# Substitutions in a minibinder against ferrous iron transport protein A

The target is ferrous iron transport protein A from Alteromonadales.

Target sequence: MVLSDVRIGQRATVTELCLQSITASQRQRLLASGLTPGCAVELVRKAPLGGAVQLQVRGARLCIGSLLAQAITVEVKP

Starting binder: SLVSKEEIERLISLARNKDYSETKRALQGFSEEELEEILAIMHAKAVAAFDVDPELQQSLIKIMEIADEVLAEQN

Here is the predicted structure of the unmutated complex.
Amino acid sequence: MVLSDVRIGQRATVTELCLQSITASQRQRLLASGLTPGCAVELVRKAPLGGAVQLQVRGARLCIGSLLAQAITVEVKP
Amino acid sequence: SLVSKEEIERLISLARNKDYSETKRALQGFSEEELEEILAIMHAKAVAAFDVDPELQQSLIKIMEIADEVLAEQN
Repeated sequence: MVLSDVRIGQRATVTELCLQSITASQRQRLLASGLTPGCAVELVRKAPLGGAVQLQVRGARLCIGSLLAQAITVEVKP
Repeated sequence: SLVSKEEIERLISLARNKDYSETKRALQGFSEEELEEILAIMHAKAVAAFDVDPELQQSLIKIMEIADEVLAEQN
């Protein structure tokens, strides 16, 4: 499933990044933030419109747009 | 909109200066409906800042965190 499908408060593990769909600067920011395969993430907030999300990644928080959230494949644990 | 551009810019300025006590005091002056609008505005701005101004994004996220605290205290 993609990160945009995760529910608020759920934790997931990043399995793949579709780097062809995002800009080089966006890719660098994602990787610098620790969003790599095997990384644990938690969904903190969803924007009321669109598909933008706020995540927790290790000790940091990020806000990303819908295009980036759809470029990140995750595995959700019950 | 319920919250003026000037009010939004003041909140951003306070958070950029890491004046979080004053940021919280300013946020406490808003109604629940106004705080929800602030959260939506700050979220959209934070998304736009992701790869072009990461320090701004972090300031905006901090405003959203403090606004959540204020909402929880009012409810």

All structures and binding outcomes here are computational predictions, and none has been measured.

## Q57N

Binder Gln57 rests against target Cys63 and hydrogen-bonds to its backbone. What happens with the shorter asparagine?

Result: The modelled interaction gets weaker, so the starting binder remains the working design. Asn57 bonds to target Arg29 instead, probably because its amide cannot reach the Cys63 backbone.

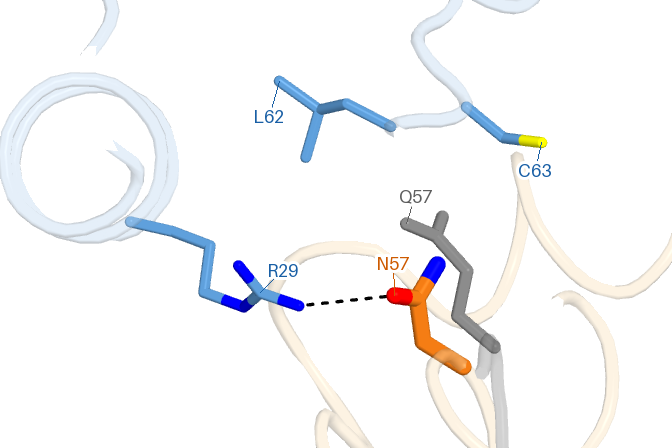
Q57N near target Arg29, Leu62 and Cys63, with the old side chain gray, the new one orange and target residues blue. These views use one predicted model apiece and draw its polar contacts as dashes; only those that persist from model to model count as bonds in the text.

## F50Y

Binder Phe50 nestles among target Gln26, Arg29, Leu30, Ile64 and Leu68. What does adding a hydroxyl do?

Result: The mutant ranks lower. Tyr50 keeps only Ile64 and Leu68, suggesting that this largely hydrophobic pocket accommodates a polar tip poorly.

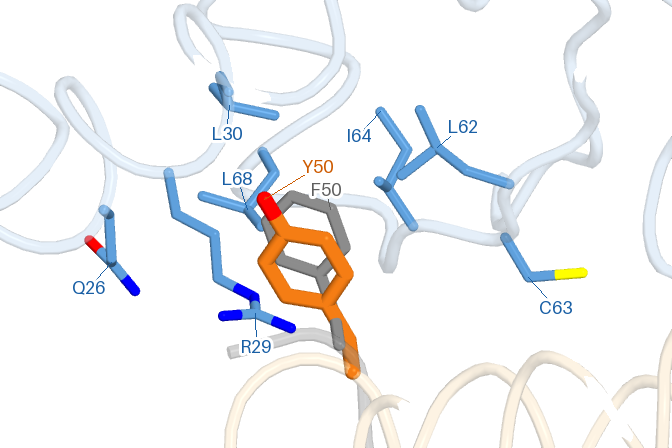
F50Y among target Gln26, Arg29, Leu30, Ile64 and Leu68.

## H43L and D51E

Binder His43 touches target Arg45, Lys46, Ala47, Val53 and Cys63, while binder Asp51 hydrogen-bonds to target Ser25 and touches Gln26 and Arg29. How do leucine and glutamate compare?

Result: The modelled interface improves, and this mutant becomes the working design. Leu43 lies against target Arg45, Ala47 and Cys63, and Glu51 keeps the Ser25 bond. Leucine may suit that patch's nonpolar atoms better, but neither substitution is tested alone.

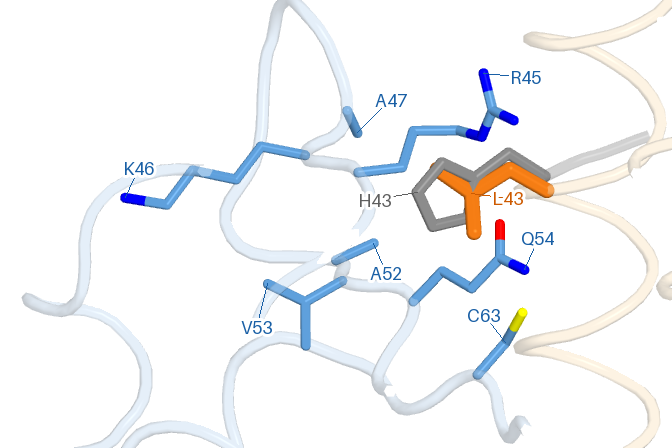
H43L beside target Arg45, Ala47, Val53 and Cys63.

## F50M and E65P

Binder Phe50 fills the pocket at target Leu30, Ile64 and Leu68, and binder Glu65 forms a salt bridge with target Arg61. What if they become methionine and proline?

Result: Predicted binding is much weaker. Met50 loses Leu30, and Pro65 only grazes Arg61. The missing ring, the lost charge pair and proline's strain on the helix could all contribute.

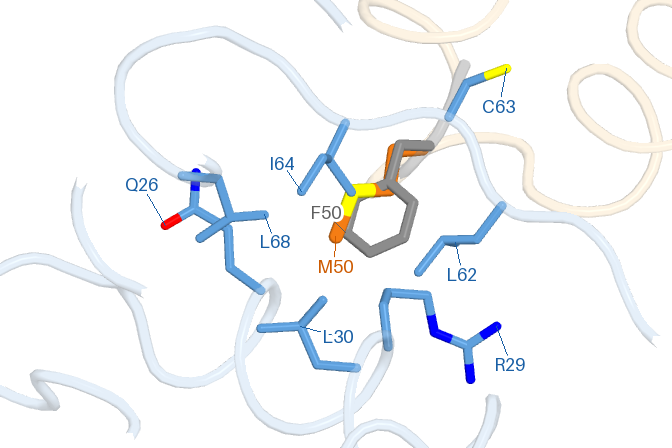
F50M among target Arg29, Leu30, Ile64 and Leu68.

## Q57F and E65N

Binder Gln57 and Glu65 engage the target's Cys63 backbone and Arg61, respectively. How do phenylalanine and asparagine fare there?

Result: The modelled interface deteriorates sharply. Phe57 meets target Leu62 but its ring cannot supply the hydrogen bond, and neutral Asn65 hardly reaches Arg61. Added packing apparently cannot replace these polar links.

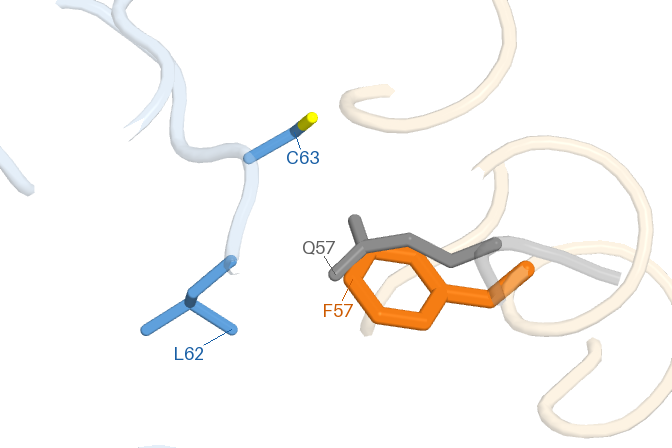
Q57F beside target Leu62 and Cys63.

## L39W and Q57W

Binder Leu39 leans on target Arg45, and binder Gln57 bonds to target Cys63. What follows when both become tryptophan?

Result: This mutant ranks far lower. It cannot be placed reliably on the target, so its contacts are unknown. Crowding by the large rings is one possible cause.

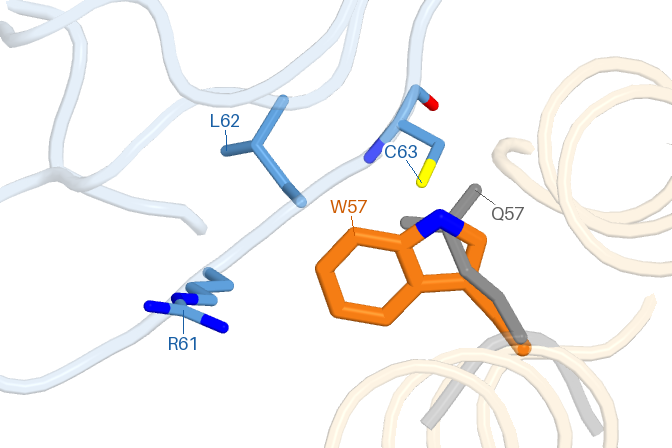
Q57W, laid onto the earlier design's pose, near target Arg61, Leu62 and Cys63.

## I61V and E65P

Binder Ile61 lies along the target strand at Arg61, Leu62 and Cys63, and binder Glu65 pairs with that arginine. What do valine and proline do?

Result: The modelled interaction gets much weaker. Val61 retains only target Arg61, which Pro65 scarcely contacts. Reduced strand coverage may matter, though this proline's own cost is never isolated.

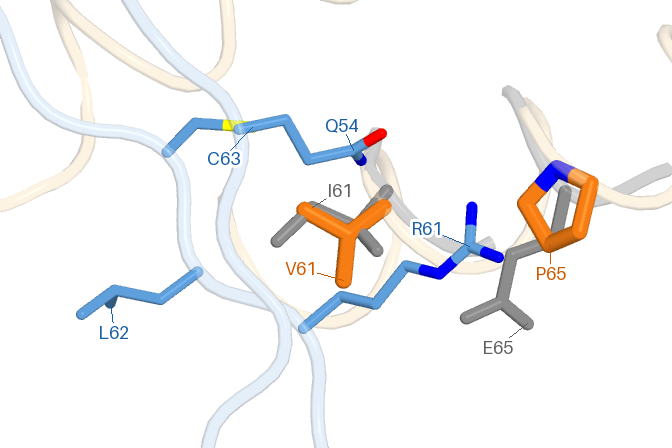
I61V and E65P near target Gln54, Arg61, Leu62 and Cys63.

## E51H

Binder Glu51 hydrogen-bonds to target Ser25. How does histidine compare?

Result: The substitution is predicted to be harmless, ranking about the same, and the working design keeps glutamate. His51 touches Ser25 and preserves the bond, suggesting that a negative charge is not essential here.

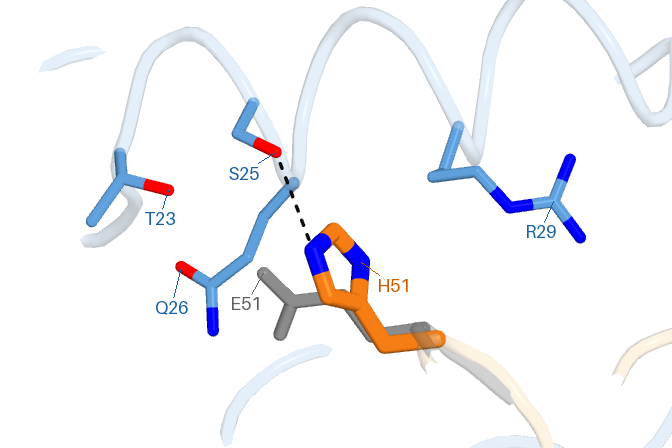
E51H near target Thr23, Ser25, Gln26 and Arg29.

## F50V and E51Q

Binder Phe50 sits against target Arg29, Leu30, Ile64 and Leu68, while binder Glu51 bonds to target Ser25. What about valine and glutamine?

Result: Together they are predicted to be very harmful. Val50 makes no lasting contact, and Gln51 merely brushes target Gln26 and Arg29. Valine is probably too short for the pocket, although either substitution could contribute.

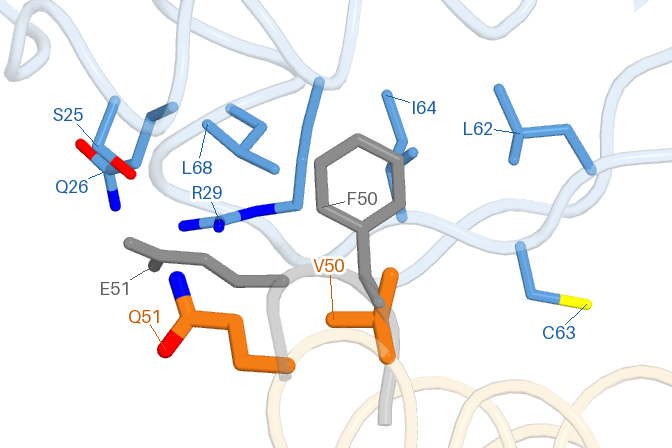
F50V and E51Q near target Ser25, Gln26, Arg29, Ile64 and Leu68.

## E51K

What if lysine reverses the charge of binder Glu51, the partner of target Ser25?

Result: Predicted binding is weaker. Lys51 touches target Gln26 and bonds through its own backbone to target Arg29, but loses Ser25. That loss, or positive charge near the arginine, may be responsible.

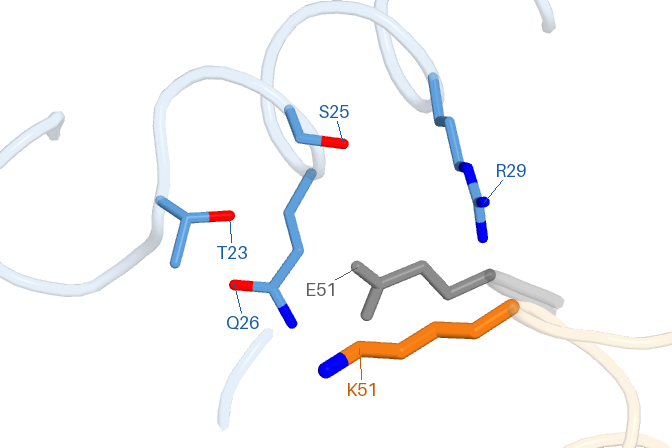
E51K near target Ser25, Gln26 and Arg29.

## L39V and M64Y

Binder Leu39 contacts target Arg45, while binder Met64 only skims target Arg45, Gln54 and Cys63. How do valine and tyrosine perform?

Result: The mutant ranks lower. Tyr64 hydrogen-bonds to Gln54 and touches Cys63, but Val39 nearly loses Arg45 and binder Val47 leaves Cys63. The new contacts seemingly do not offset the lost packing.

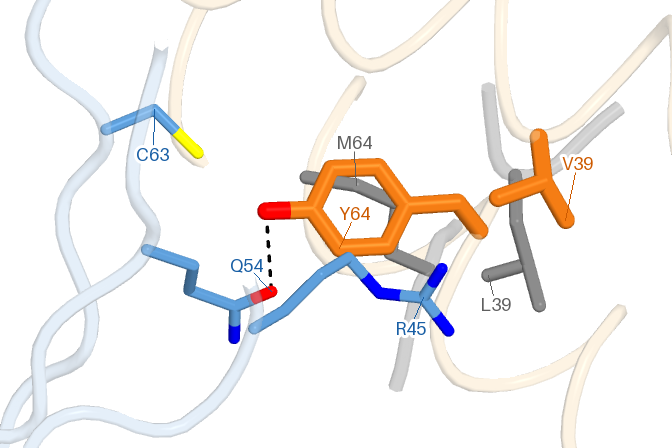
M64Y and L39V near target Arg45, Gln54 and Cys63.

## D68W

Binder Asp68 forms a salt bridge with target Arg45. What does tryptophan do in its place?

Result: The modelled interface deteriorates greatly. Trp68 lies against Arg45, which loses contact with binder Leu39 and Leu43. Besides removing a charge pair, the ring probably disturbs the arginine's packing.

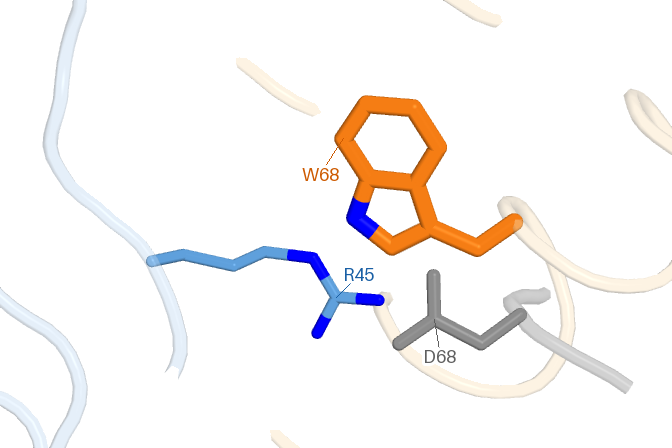
D68W beside target Arg45.

## E22G

Binder Glu22, in the second helix, has no stable contact with the target. What happens with glycine?

Result: The mutant ranks higher and becomes the working design. Gly22 makes no stable contact either, so the interface does not explain the gain.

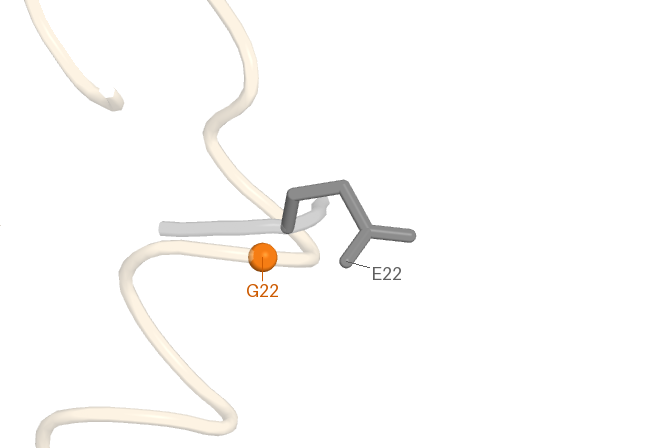
E22G, with no target residue close enough to draw.

## L60P

Binder Leu60, in the fourth helix, does not consistently touch the target. How does proline fare?

Result: The substitution is predicted to be helpful and joins the working design. Pro60 stays off the target, while binder Glu51 trades target Ser25 for a hydrogen bond to Gln26 and a salt bridge with Arg29. Proline usually disrupts helices and might shift the pose here, but the cause is uncertain.

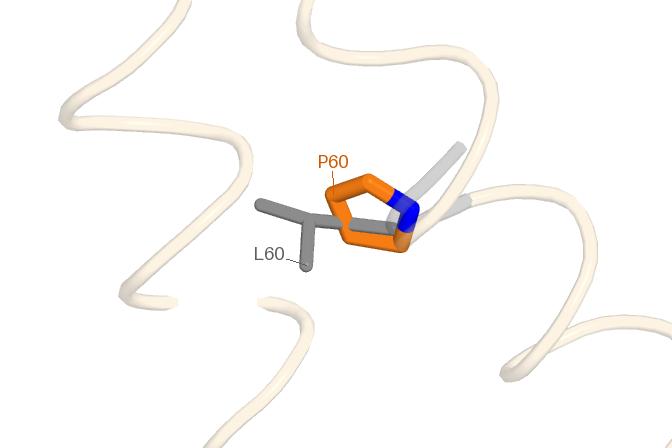
L60P, with no target residue near enough to show.

## E51I

Binder Glu51 now engages target Gln26 and Arg29. What does isoleucine change?

Result: Predicted binding is far weaker. Ile51 offers only a backbone hydrogen bond to Arg29, and binder Pro54 loses that arginine. This site appears to prefer a hydrogen-bonding side chain.

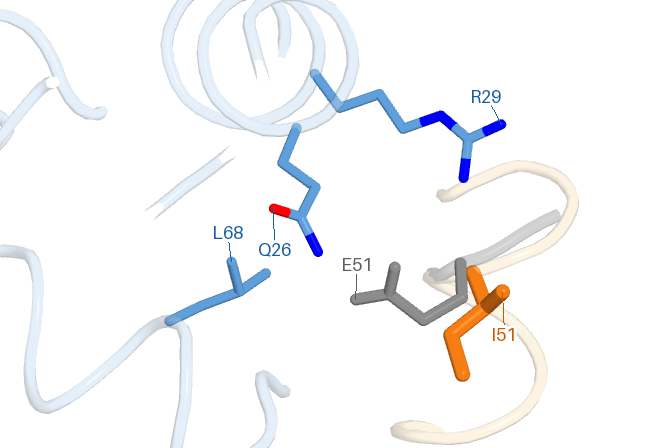
E51I near target Gln26, Arg29 and Leu68.

## V47D and E51T

Binder Val47 covers target Cys63, Ile64 and Gly65, and binder Glu51 holds target Gln26 and Arg29. What if they become aspartate and threonine?

Result: The modelled interaction gets much weaker. Asp47 touches target Ala52 and bonds to the Gly65 backbone, while Thr51 hardly meets Arg29. Burying a charge and losing glutamate's bonds are both plausible costs.

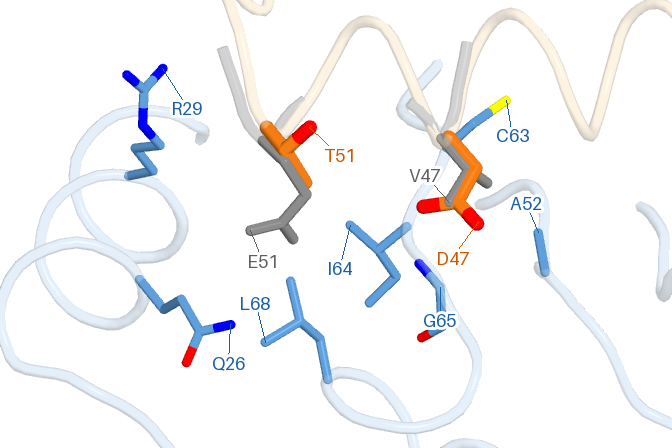
V47D and E51T near target Gln26, Arg29, Ala52, Cys63 and Gly65.

## E65D

In the working design, binder Glu65 now only grazes target Arg61. How does the shorter aspartate compare?

Result: It ranks lower. Asp65 gains a salt bridge with Arg61, so the contacts do not account for the decline. Aspartate's poorer fit in helices may play a part.

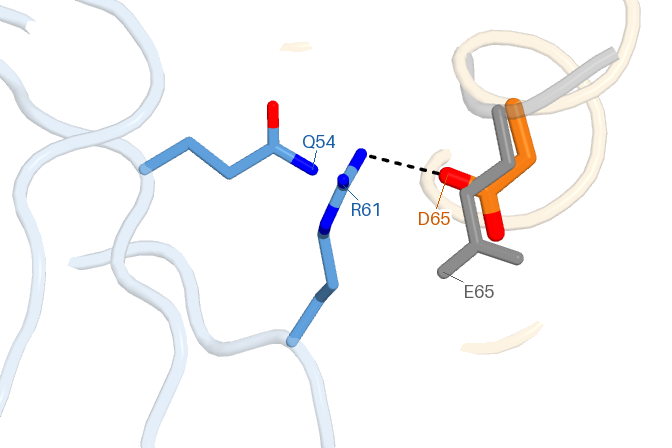
E65D near target Gln54 and Arg61.

## P54G and Q57E

Binder Pro54 rests on target Arg29, and binder Gln57 bonds to the target's Cys63 backbone. What do glycine and glutamate bring?

Result: The modelled interface deteriorates severely. Gly54 has little contact with Arg29, Glu57 disengages, and binder Glu51 loses target Gln26 and Arg29. Glutamate lacks glutamine's hydrogen-bond donor, and glycine may loosen the helix; either could matter.

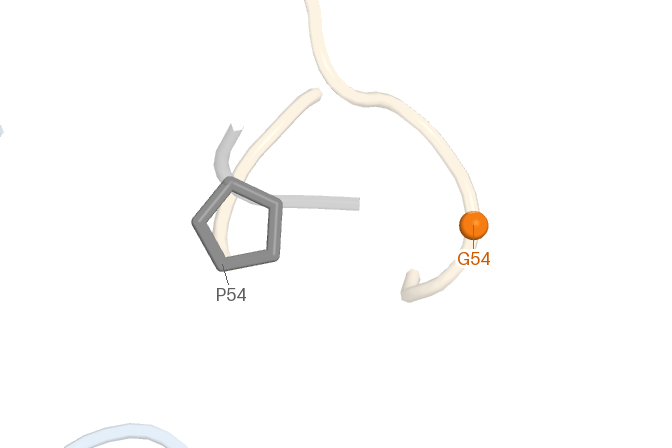
P54G, with the old binder laid onto the new pose and no target residue close enough to draw.

## Which design ranks highest?

The best design carries E22G, H43L, D51E and L60P. It ranks far higher than the start, and its interface is predicted with confidence.

Final binder: SLVSKEEIERLISLARNKDYSGTKRALQGFSEEELEEILAIMLAKAVAAFEVDPELQQSPIKIMEIADEVLAEQN

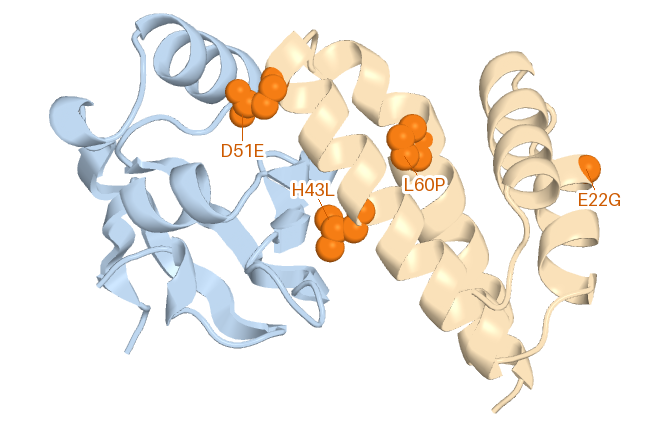
The final complex, with the target pale blue, the binder pale orange and side chains that differ from the start as orange spheres.

## What does this target want from a binder?

The predictions favor a hydrophobic center, with binder Phe50 in the pocket of target Leu30, Leu62, Ile64 and Leu68, and binder Leu43, Ala46, Val47 and Ile61 around target Cys63. Binder Leu39 and Pro54 add packing against target Arg45 and Arg29, respectively.

They also favor well-placed polar side chains on the binder: glutamine at 57 for the target's Cys63 backbone, aspartate at 68 for target Arg45, and a hydrogen-bonding residue such as glutamate at 51 for target Ser25 or Gln26 and Arg29. Binder Gly22 and Pro60 are favored for unclear reasons.

On the binder, the predictions argue against a hydroxyl on Phe50, a shorter amide at 57, lysine or isoleucine at 51, aspartate at 65 and tryptophan at 68. Smaller residues at 39, 50 or 61, charge at 47, rings at 57 and proline at 65 also look unfavorable, though only paired substitutions support this.